Nanobody design against a bacterial DUF1858 domain-containing protein

Target sequence: MEITKDISIEELVEQVPEAVSFLREKGIVCIICGEPVWGTLYEIASQKGFSDLEIEELVEGIARLKDKG

Starting nanobody (VHH), numbered sequentially along the chain: EVQLLESGGGLVQPGGSLRLSCAASGFTFGNYAMSWVRQAPGKGPEWVSGITSSGRSTYYADSVKGRFTISRDNSKNTLYLQMNSLRAEDTAVYYCAKPNLYHKPDGYDYRGQGTLVTVSS

Structure prediction before any mutation:
């Protein structure tokens, strides 16, 4: 199993529930009205103006959360 | 308190090389992406290079690709920039920067005082 920038938000929140709060602290909302937002991590973060560096750093941060868990 | 201290700048001839260092303290260095930003006289800041927290992925502005290499040593809380084939247009104050992942226009939370690189005949 792997976390990449191309993971859908739905799959991400299922695999790494802790990513929801991690991403919210970075300005990315994964859940709206009880439902995962549509799209991939890359798509959502790019729409919020995150650069490629920042997006790969989000992936590394989420991987650290998953490894602790 | 976050502190970033750049060093290694100086005067060098075109075609020369310099290695910049940035000593970091006041935060868990290995959990953050880092960047180098430079500011030439009379110009706004220009992003030069970035590296992920683990060091696995590196990124470069087109103007420095193939000439500059970013690296980090998380055990020493230190960020590096190896600059080769320097040109007059590389003359600037170089800053080590901690990127702001909360999406601000400038993209940086903190930067140090900078180290001056002058490339001149």
């Amino acid at each position: 199993m792997e976390i990449t920038k191309d993971i859908s938000i739905e799959e991400l929140v299922e695999q790494v529930p802790e990513a929801v709060s991690f991403l919210r602290e970075k300005g990315i909302v994964c859940i709206i009205c009880g439902e995962p937002v549509w799209g991939t991590l890359y798509e959502i973060a790019s729409q919020k103006g995150f650069s490629d560096l920042e997006i790969e750093e989000l992936v590394e941060g989420i991987a650290r959360l998953k490894d602790k868990g | 308190e976050v502190q970033l201290l750049e060093s290694g700048g100086g005067l060098v001839q075109p075609g020369g090389s310099l290695r910049l260092s940035c000593a970091a303290s006041g935060f868990t260095f290995g959990n953050y992406a880092m960047s180098w930003v430079r500011q030439a006289p009379g110009k706004g800041p220009e992003w030069v290079s970035g590296i992920t927290s683990s060091g696995r992925s590196t990124y470069y502005a087109d103007s420095v690709k193939g000439r500059f290499t970013i690296s980090r040593d998380n055990s020493k809380n230190t960020l590096y920039l190896q600059m080769n084939s320097l040109r007059a247009e590389d003359t600037a104050v170089y800053y080590c920067a901690k990127p702001n992942l909360y999406h601000k226009p400038d993209g940086y939370d903190y930067r140090g005082q900078g180290t001056l690189v002058t490339v001149s005949s």

All structures and binding effects described here are computed predictions, plausible but untested by experiment.

(1) Predicted affinity following S to Y at position 35 in CDR1 and Y to N at position 59 in CDR2 turns out lower. The first mutation adds an aromatic ring and the second removes one. Neither this mutant nor the starting nanobody can be placed reliably on the target, so contacts cannot explain the loss. The starting design remains the parent.

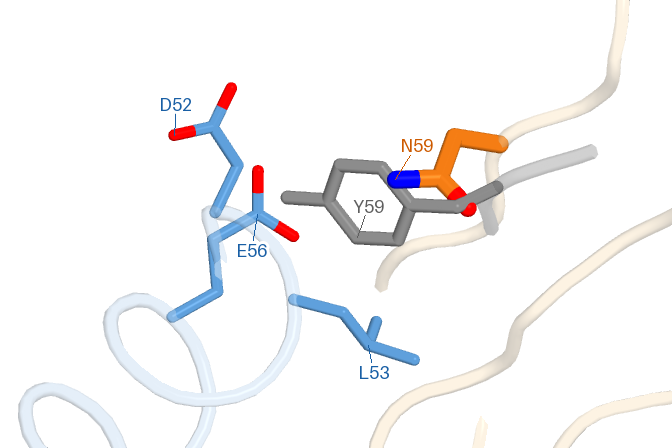
Y to N at binder position 59, with the old side chain in gray, the new one in orange and target D52, L53 and E56 in blue. Each close-up shows one of several predicted models, with close polar atoms joined by dashes; the description keeps to bonds found in a majority of the models.

(2) The N to T change at position 31 in CDR1 is predicted to be neutral for binding. Trading an amide for a small, branched side chain with a hydroxyl leaves the binding mode unresolved, and the mutation is not kept.

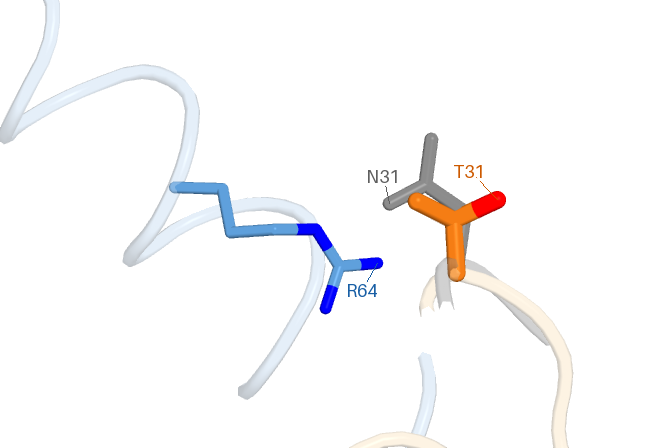
N to T at binder position 31, shown with target R64.

(3) The mutant with R to Y at position 56 in CDR2 and Y to F at position 102 in CDR3 roughly keeps its modelled affinity. It gives up a positive charge at one site and a hydroxyl at the other, and its position on the target is still uncertain. The parent is unchanged.

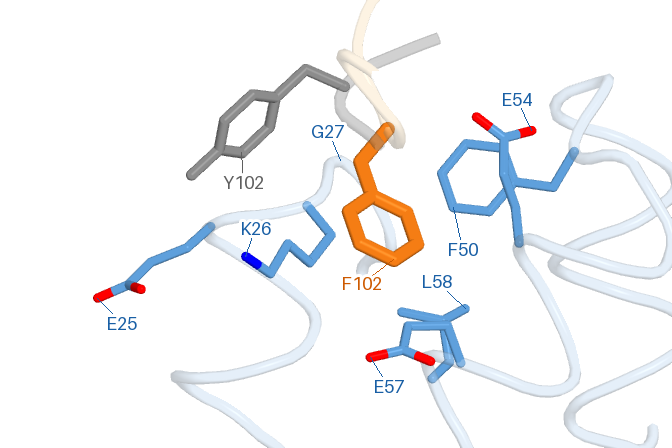
Y to F at binder position 102, shown with target K26, F50, E54, E57 and L58.

(4) Changing G to M at position 50 in CDR2 and L to R at position 101 in CDR3 seems to hurt predicted binding. Either the added bulk or the new charge could be responsible, but there is no dependable complex to judge from. Both mutations are dropped.

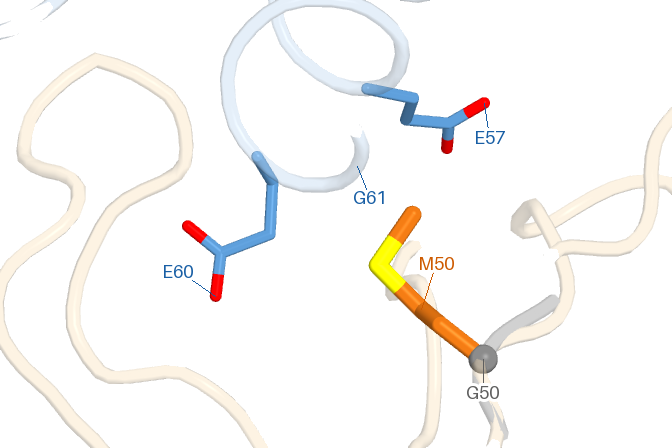
G to M at binder position 50, with the parent laid onto the mutant's pose and target E57, E60 and G61 drawn.

(5) Per the model, S to D at position 53 in CDR2 with Y to K at position 102 probably lowers affinity for the target. Both mutations put charges in place of neutral side chains. Neither design settles into a clear binding mode, so the cause is unknown, and the parent stays.

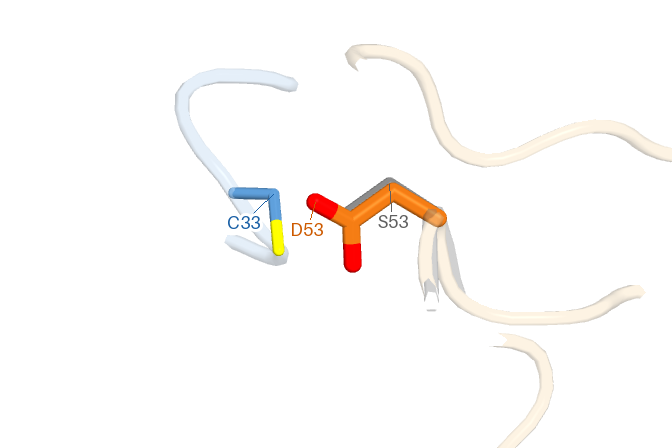
S to D at binder position 53, with the parent laid onto the mutant's pose and target C33 drawn.

(6) Consider N to T at position 31 together with Y to F at position 102. The pair helps predicted binding, and this mutant becomes the parent. The nanobody now has a credible placement, with T31 against target R64, although F102 makes no consistent contact. Since T31 alone is neutral in mutant 2, removing the hydroxyl at position 102 appears to matter in this combination, for reasons the contacts do not reveal.

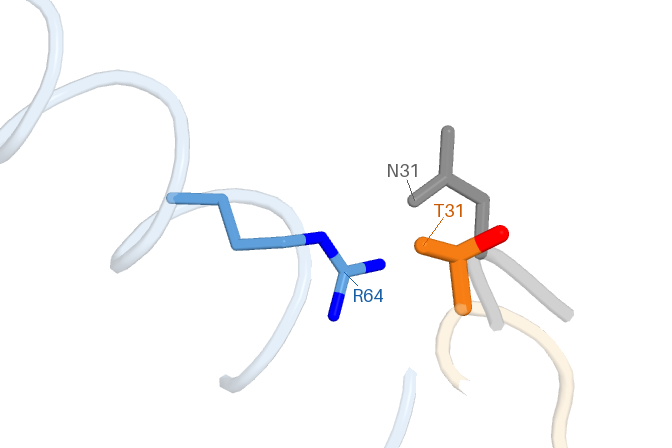
N to T at binder position 31, with target R64 drawn.

(7) Computed affinity following P to L at position 99 in CDR3 turns out higher. The proline has no lasting contact, whereas the leucine rests against target E54. Binder L101 also gains packing with target K26, E54 and L58. Releasing the backbone from the proline ring may let the loop settle onto the target's helices. L99 is carried forward.

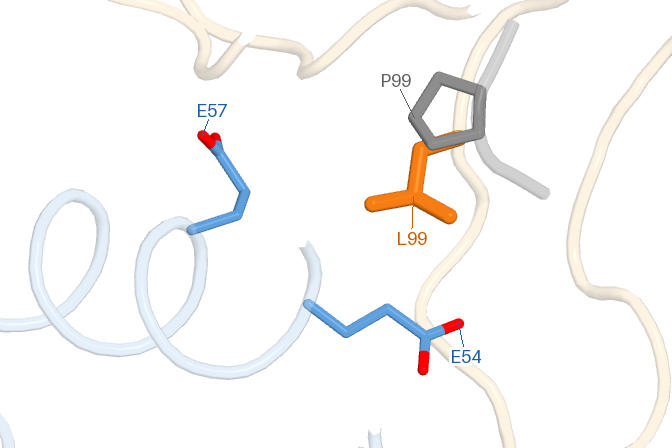
P to L at binder position 99, shown with target E54 and E57.

(8) The R to K change at position 56 is neutral for modelled binding. Arginine forms a salt bridge with target E60, which the shorter lysine only grazes. That bridge therefore seems to add little beyond what a nearby positive charge provides. The parent retains R56.

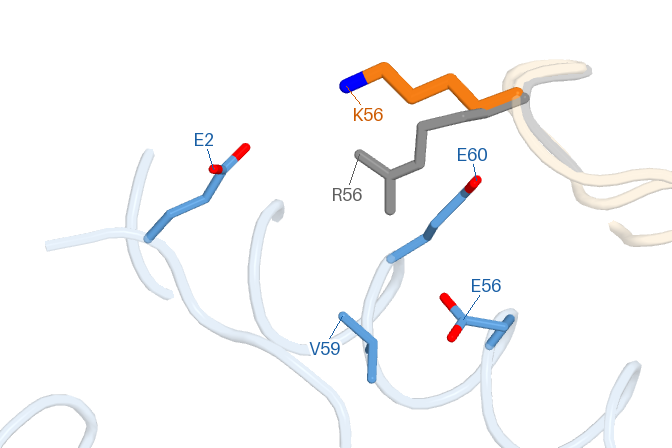
R to K at binder position 56, shown with target E2, E56, V59 and E60.

(9) The mutant with L to W at position 101 keeps about the same predicted affinity. Both side chains lie against target K26, F50, E54, E57 and L58, a patch of hydrophobic groups and charged side chains whose carbon stems also offer packing. The larger ring reaches no new partner, which may be why it adds nothing. L101 stays in the parent.

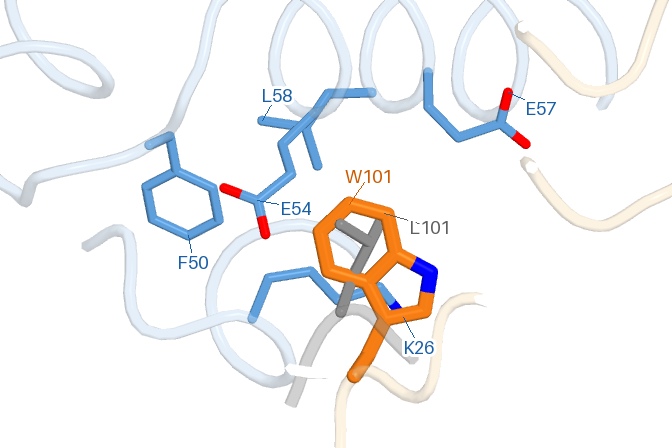
L to W at binder position 101, shown with target K26, F50, E54, E57 and L58.

(10) The Y to N change at position 32 in CDR1 seems to help predicted binding. Tyrosine and asparagine both merely brush target E57, so the contacts do not account for the gain. A smaller polar residue may simply be easier to accommodate here. This mutant becomes the parent.

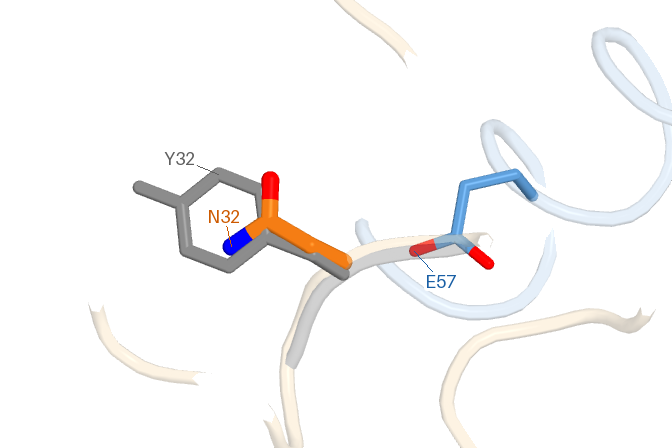
Y to N at binder position 32, shown with target E57.

(11) Per the model, N to Y at position 32 with S to K at position 57 in CDR2 probably lowers affinity. Position 32 still only skims target E57. The lysine lies against target E56, which serine hardly reaches, and binder H103 gains a hydrogen bond to the backbone of target E25. Undoing the previous mutation could explain the loss despite these new contacts, so the lysine's own effect is unclear. Neither mutation is kept.

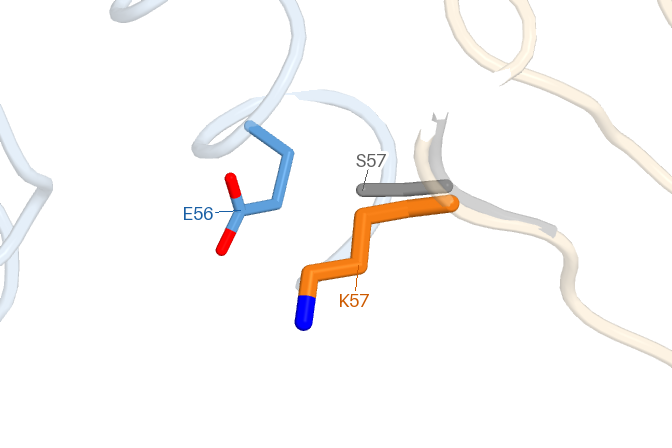
S to K at binder position 57, shown with target E56.

(12) Take Y to W at position 59. It hurts predicted binding. Tyrosine sits against target D52 and L53, and tryptophan keeps those partners while extending to target E56. The wider contact does not explain the decline, though a bulkier ring without the hydroxyl may suit these acidic surroundings less well. Y59 stays.

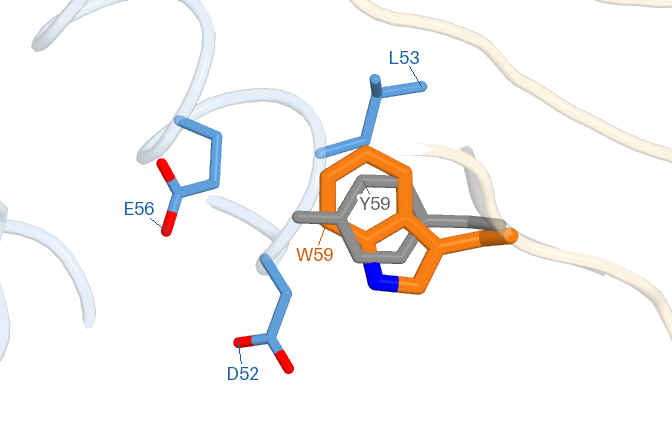
Y to W at binder position 59, shown with target D52, L53 and E56.

(13) Modelled affinity following L to I at position 101 and K to S at position 104, both in CDR3, turns out higher. L101 covers target K26, F50, E54 and L58, while I101 only brushes E54. Binder F102 now gains packing with target F50 and E54, binder S57 settles against target E56, and binder L99 loses its packing with target E54. Position 104 has no stable contact either way. The loop appears to rearrange so that phenylalanine takes over the hydrophobic patch, but neither mutation can be credited alone. Both are carried forward.

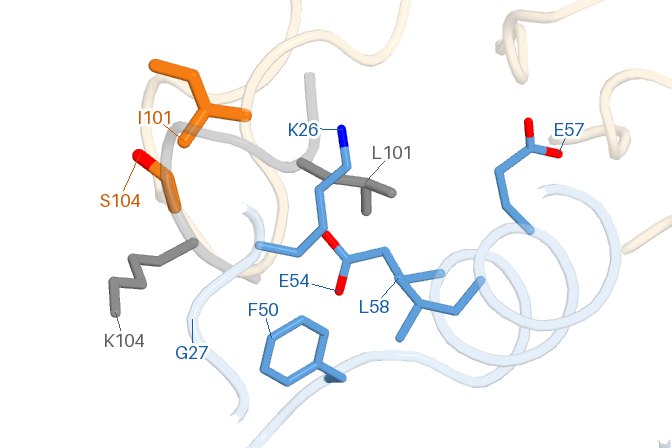
L to I at binder position 101 and K to S at position 104, shown with target K26, F50, E54, E57 and L58.

(14) The S to N change at position 54 in CDR2 severely hurts predicted binding. Serine hydrogen bonds to target E60 through both its backbone and its side chain, and with asparagine the nanobody no longer has a reliable placement. The short hydroxyl probably meets the carboxylate at a distance the longer amide cannot match. The parent keeps S54.

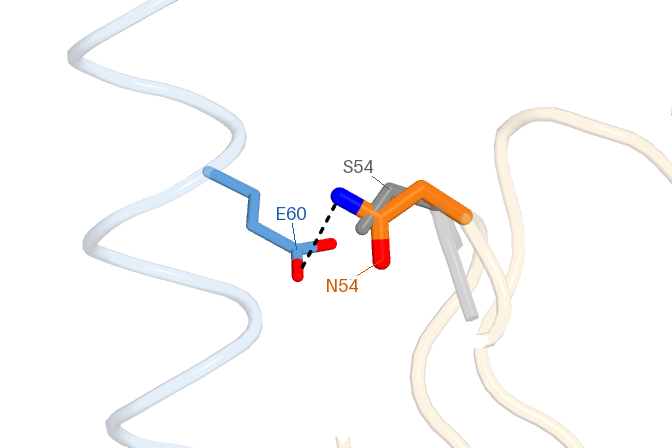
S to N at binder position 54, shown with target E60.

(15) The mutant with T to W at position 31 and Y to Q at position 59 loses much of its predicted affinity. Threonine rests on target R64, whereas tryptophan makes only glancing contact with target R64 and E57. Glutamine preserves the packing with target D52 and L53. Elsewhere, binder F102 lifts away from target F50, E54 and E57 as binder L99 and I101 move onto E54. That shift may underlie the loss, but either mutation could cause it, and both are discarded.

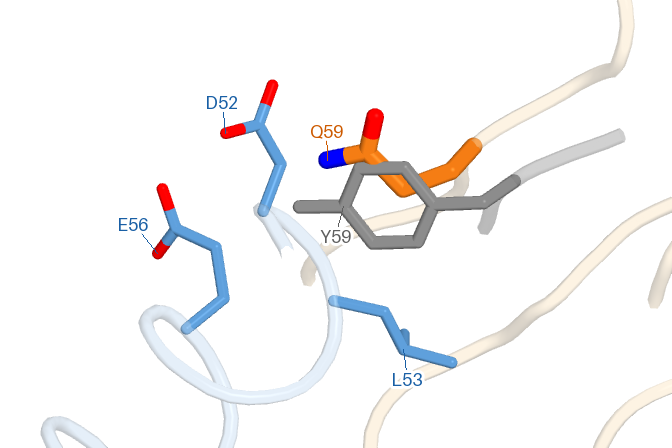
Y to Q at binder position 59, shown with target D52, L53 and E56.

(16) Changing S to H at position 54 and F to S at position 102 seems to hurt modelled binding greatly. Histidine retains the backbone hydrogen bond to target E60 but loses the side-chain one. Where phenylalanine covers target K26, F50, E54, E57 and L58, serine scarcely reaches K26 and F50. Binder H103 also loses its hydrogen bonds to the backbone of target K48 and G49. New packing by binder L99 and I101 apparently cannot compensate. Both mutations are plausible causes, and neither is kept.

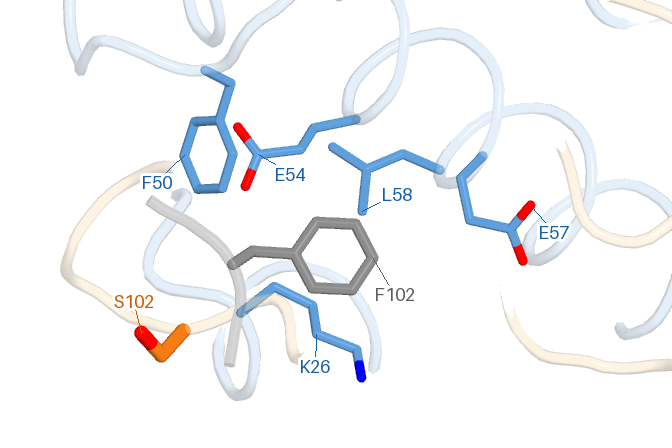
F to S at binder position 102, shown with target K26, F50, E54, E57 and L58.

(17) Per the model, G to W at position 30 in CDR1 with S to N at position 53 probably lowers affinity sharply. In the parent, G30 just reaches target R64, while S53 hydrogen bonds to target E57, E60 and R64. The mutant has no dependable binding mode. Disrupting the serine's network is a likely cause, although tryptophan in place of glycine could also distort CDR1. The parent stands.

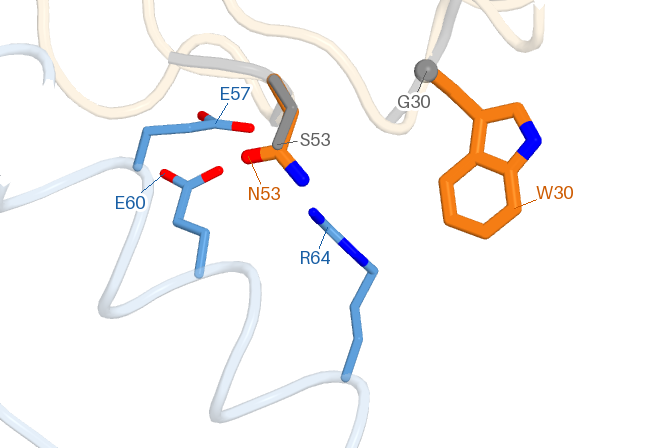
S to N at binder position 53 and G to W at position 30, with the mutant laid onto the parent's pose and target E57, E60 and R64 drawn.

(18) Consider T to N at position 31 with L to I at position 99. The pair weakens predicted binding. Asparagine keeps the packing with target R64 and adds hydrogen bonds to it. Isoleucine leans on target L53, where leucine only grazes target E54. However, binder F102 again loses its packing with target F50, E54 and E57, which may outweigh the new contacts. Both mutations are dropped.

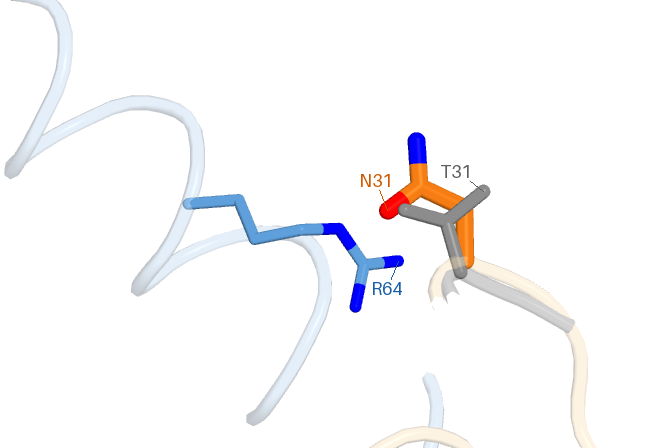
T to N at binder position 31, shown with target R64.

(19) Predicted affinity following T to D at position 31 and H to G at position 103 in CDR3 turns out essentially unchanged. Aspartate adds a salt bridge and a backbone hydrogen bond to the packing with target R64. Glycine keeps the backbone hydrogen bond to target E54 but gives up the histidine's contacts with target K48, G49 and F50. Binder S57 also loses its packing with target E56. Gains and losses may cancel, or both may be small. The parent is retained.

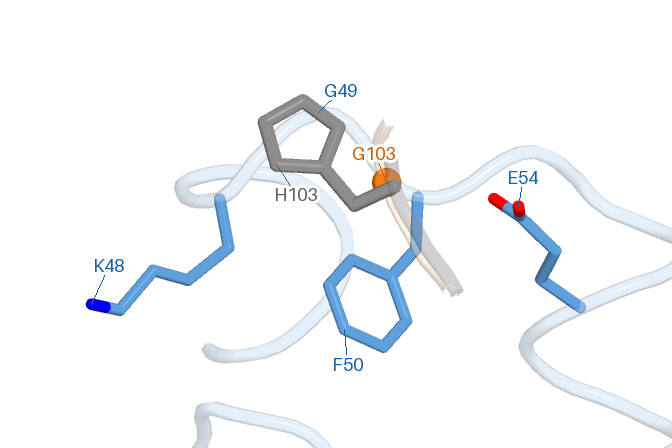
H to G at binder position 103, shown with target K48, G49, F50 and E54.

The best design overall is mutant 13. It carries N to T at position 31, Y to N at position 32, P to L at position 99, L to I at position 101, Y to F at position 102 and K to S at position 104. Its predicted binding is far better than that of the starting nanobody, with moderate confidence in the modelled interface.

Final sequence: EVQLLESGGGLVQPGGSLRLSCAASGFTFGTNAMSWVRQAPGKGPEWVSGITSSGRSTYYADSVKGRFTISRDNSKNTLYLQMNSLRAEDTAVYYCAKLNIFHSPDGYDYRGQGTLVTVSS

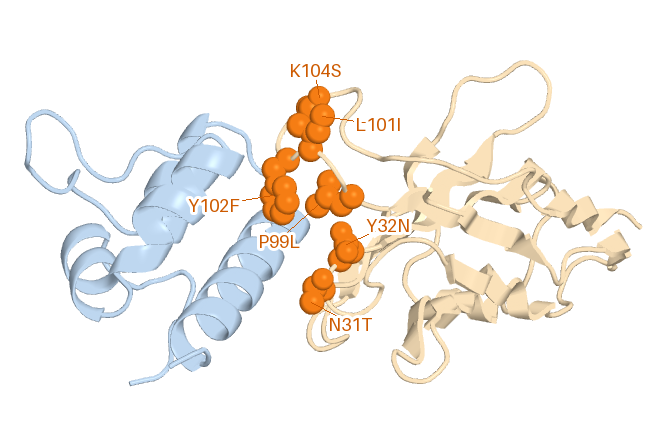
The whole final complex, with the target in pale blue, the binder in pale orange and the side chains that differ from the start as orange spheres.

Against this target, the predictions favor a polar anchor in CDR2 and a hydrophobic one in CDR3, both centered on the helix that runs through target D52 to R64. The polar anchor uses small hydroxyl side chains. Binder T52, S53 and S54 hydrogen bond to target E60, and S53 also engages target E57 and R64. Every mutant that replaces either serine fares worse, although only asparagine at position 54 is tested alone.

The hydrophobic anchor is binder F102, lying against target K26, F50, E54, E57 and L58. Once that packing is established, every mutant that disturbs it loses predicted affinity. Around it, the model prefers leucine to proline at position 99, and the I101 and S104 pair to the original residues, probably through their effect on loop shape. Binder H103 reaches target K48, G49 and F50, but can be replaced by glycine when position 31 is aspartate.

At the edges, the predictions favor a compact residue such as threonine at position 31 against target R64, asparagine over tyrosine at position 32, and tyrosine at position 59 against target D52 and L53. Binder A33 and S57 add packing with target E57 and E56, respectively. Binder R56 pairs with target E2 in the final model, and lysine serves about as well in an earlier parent. Extra bulk is best avoided, since no tryptophan mutant improves on its parent, and new peripheral contacts appear not to be worth any disturbance to the CDR2 serines or F102.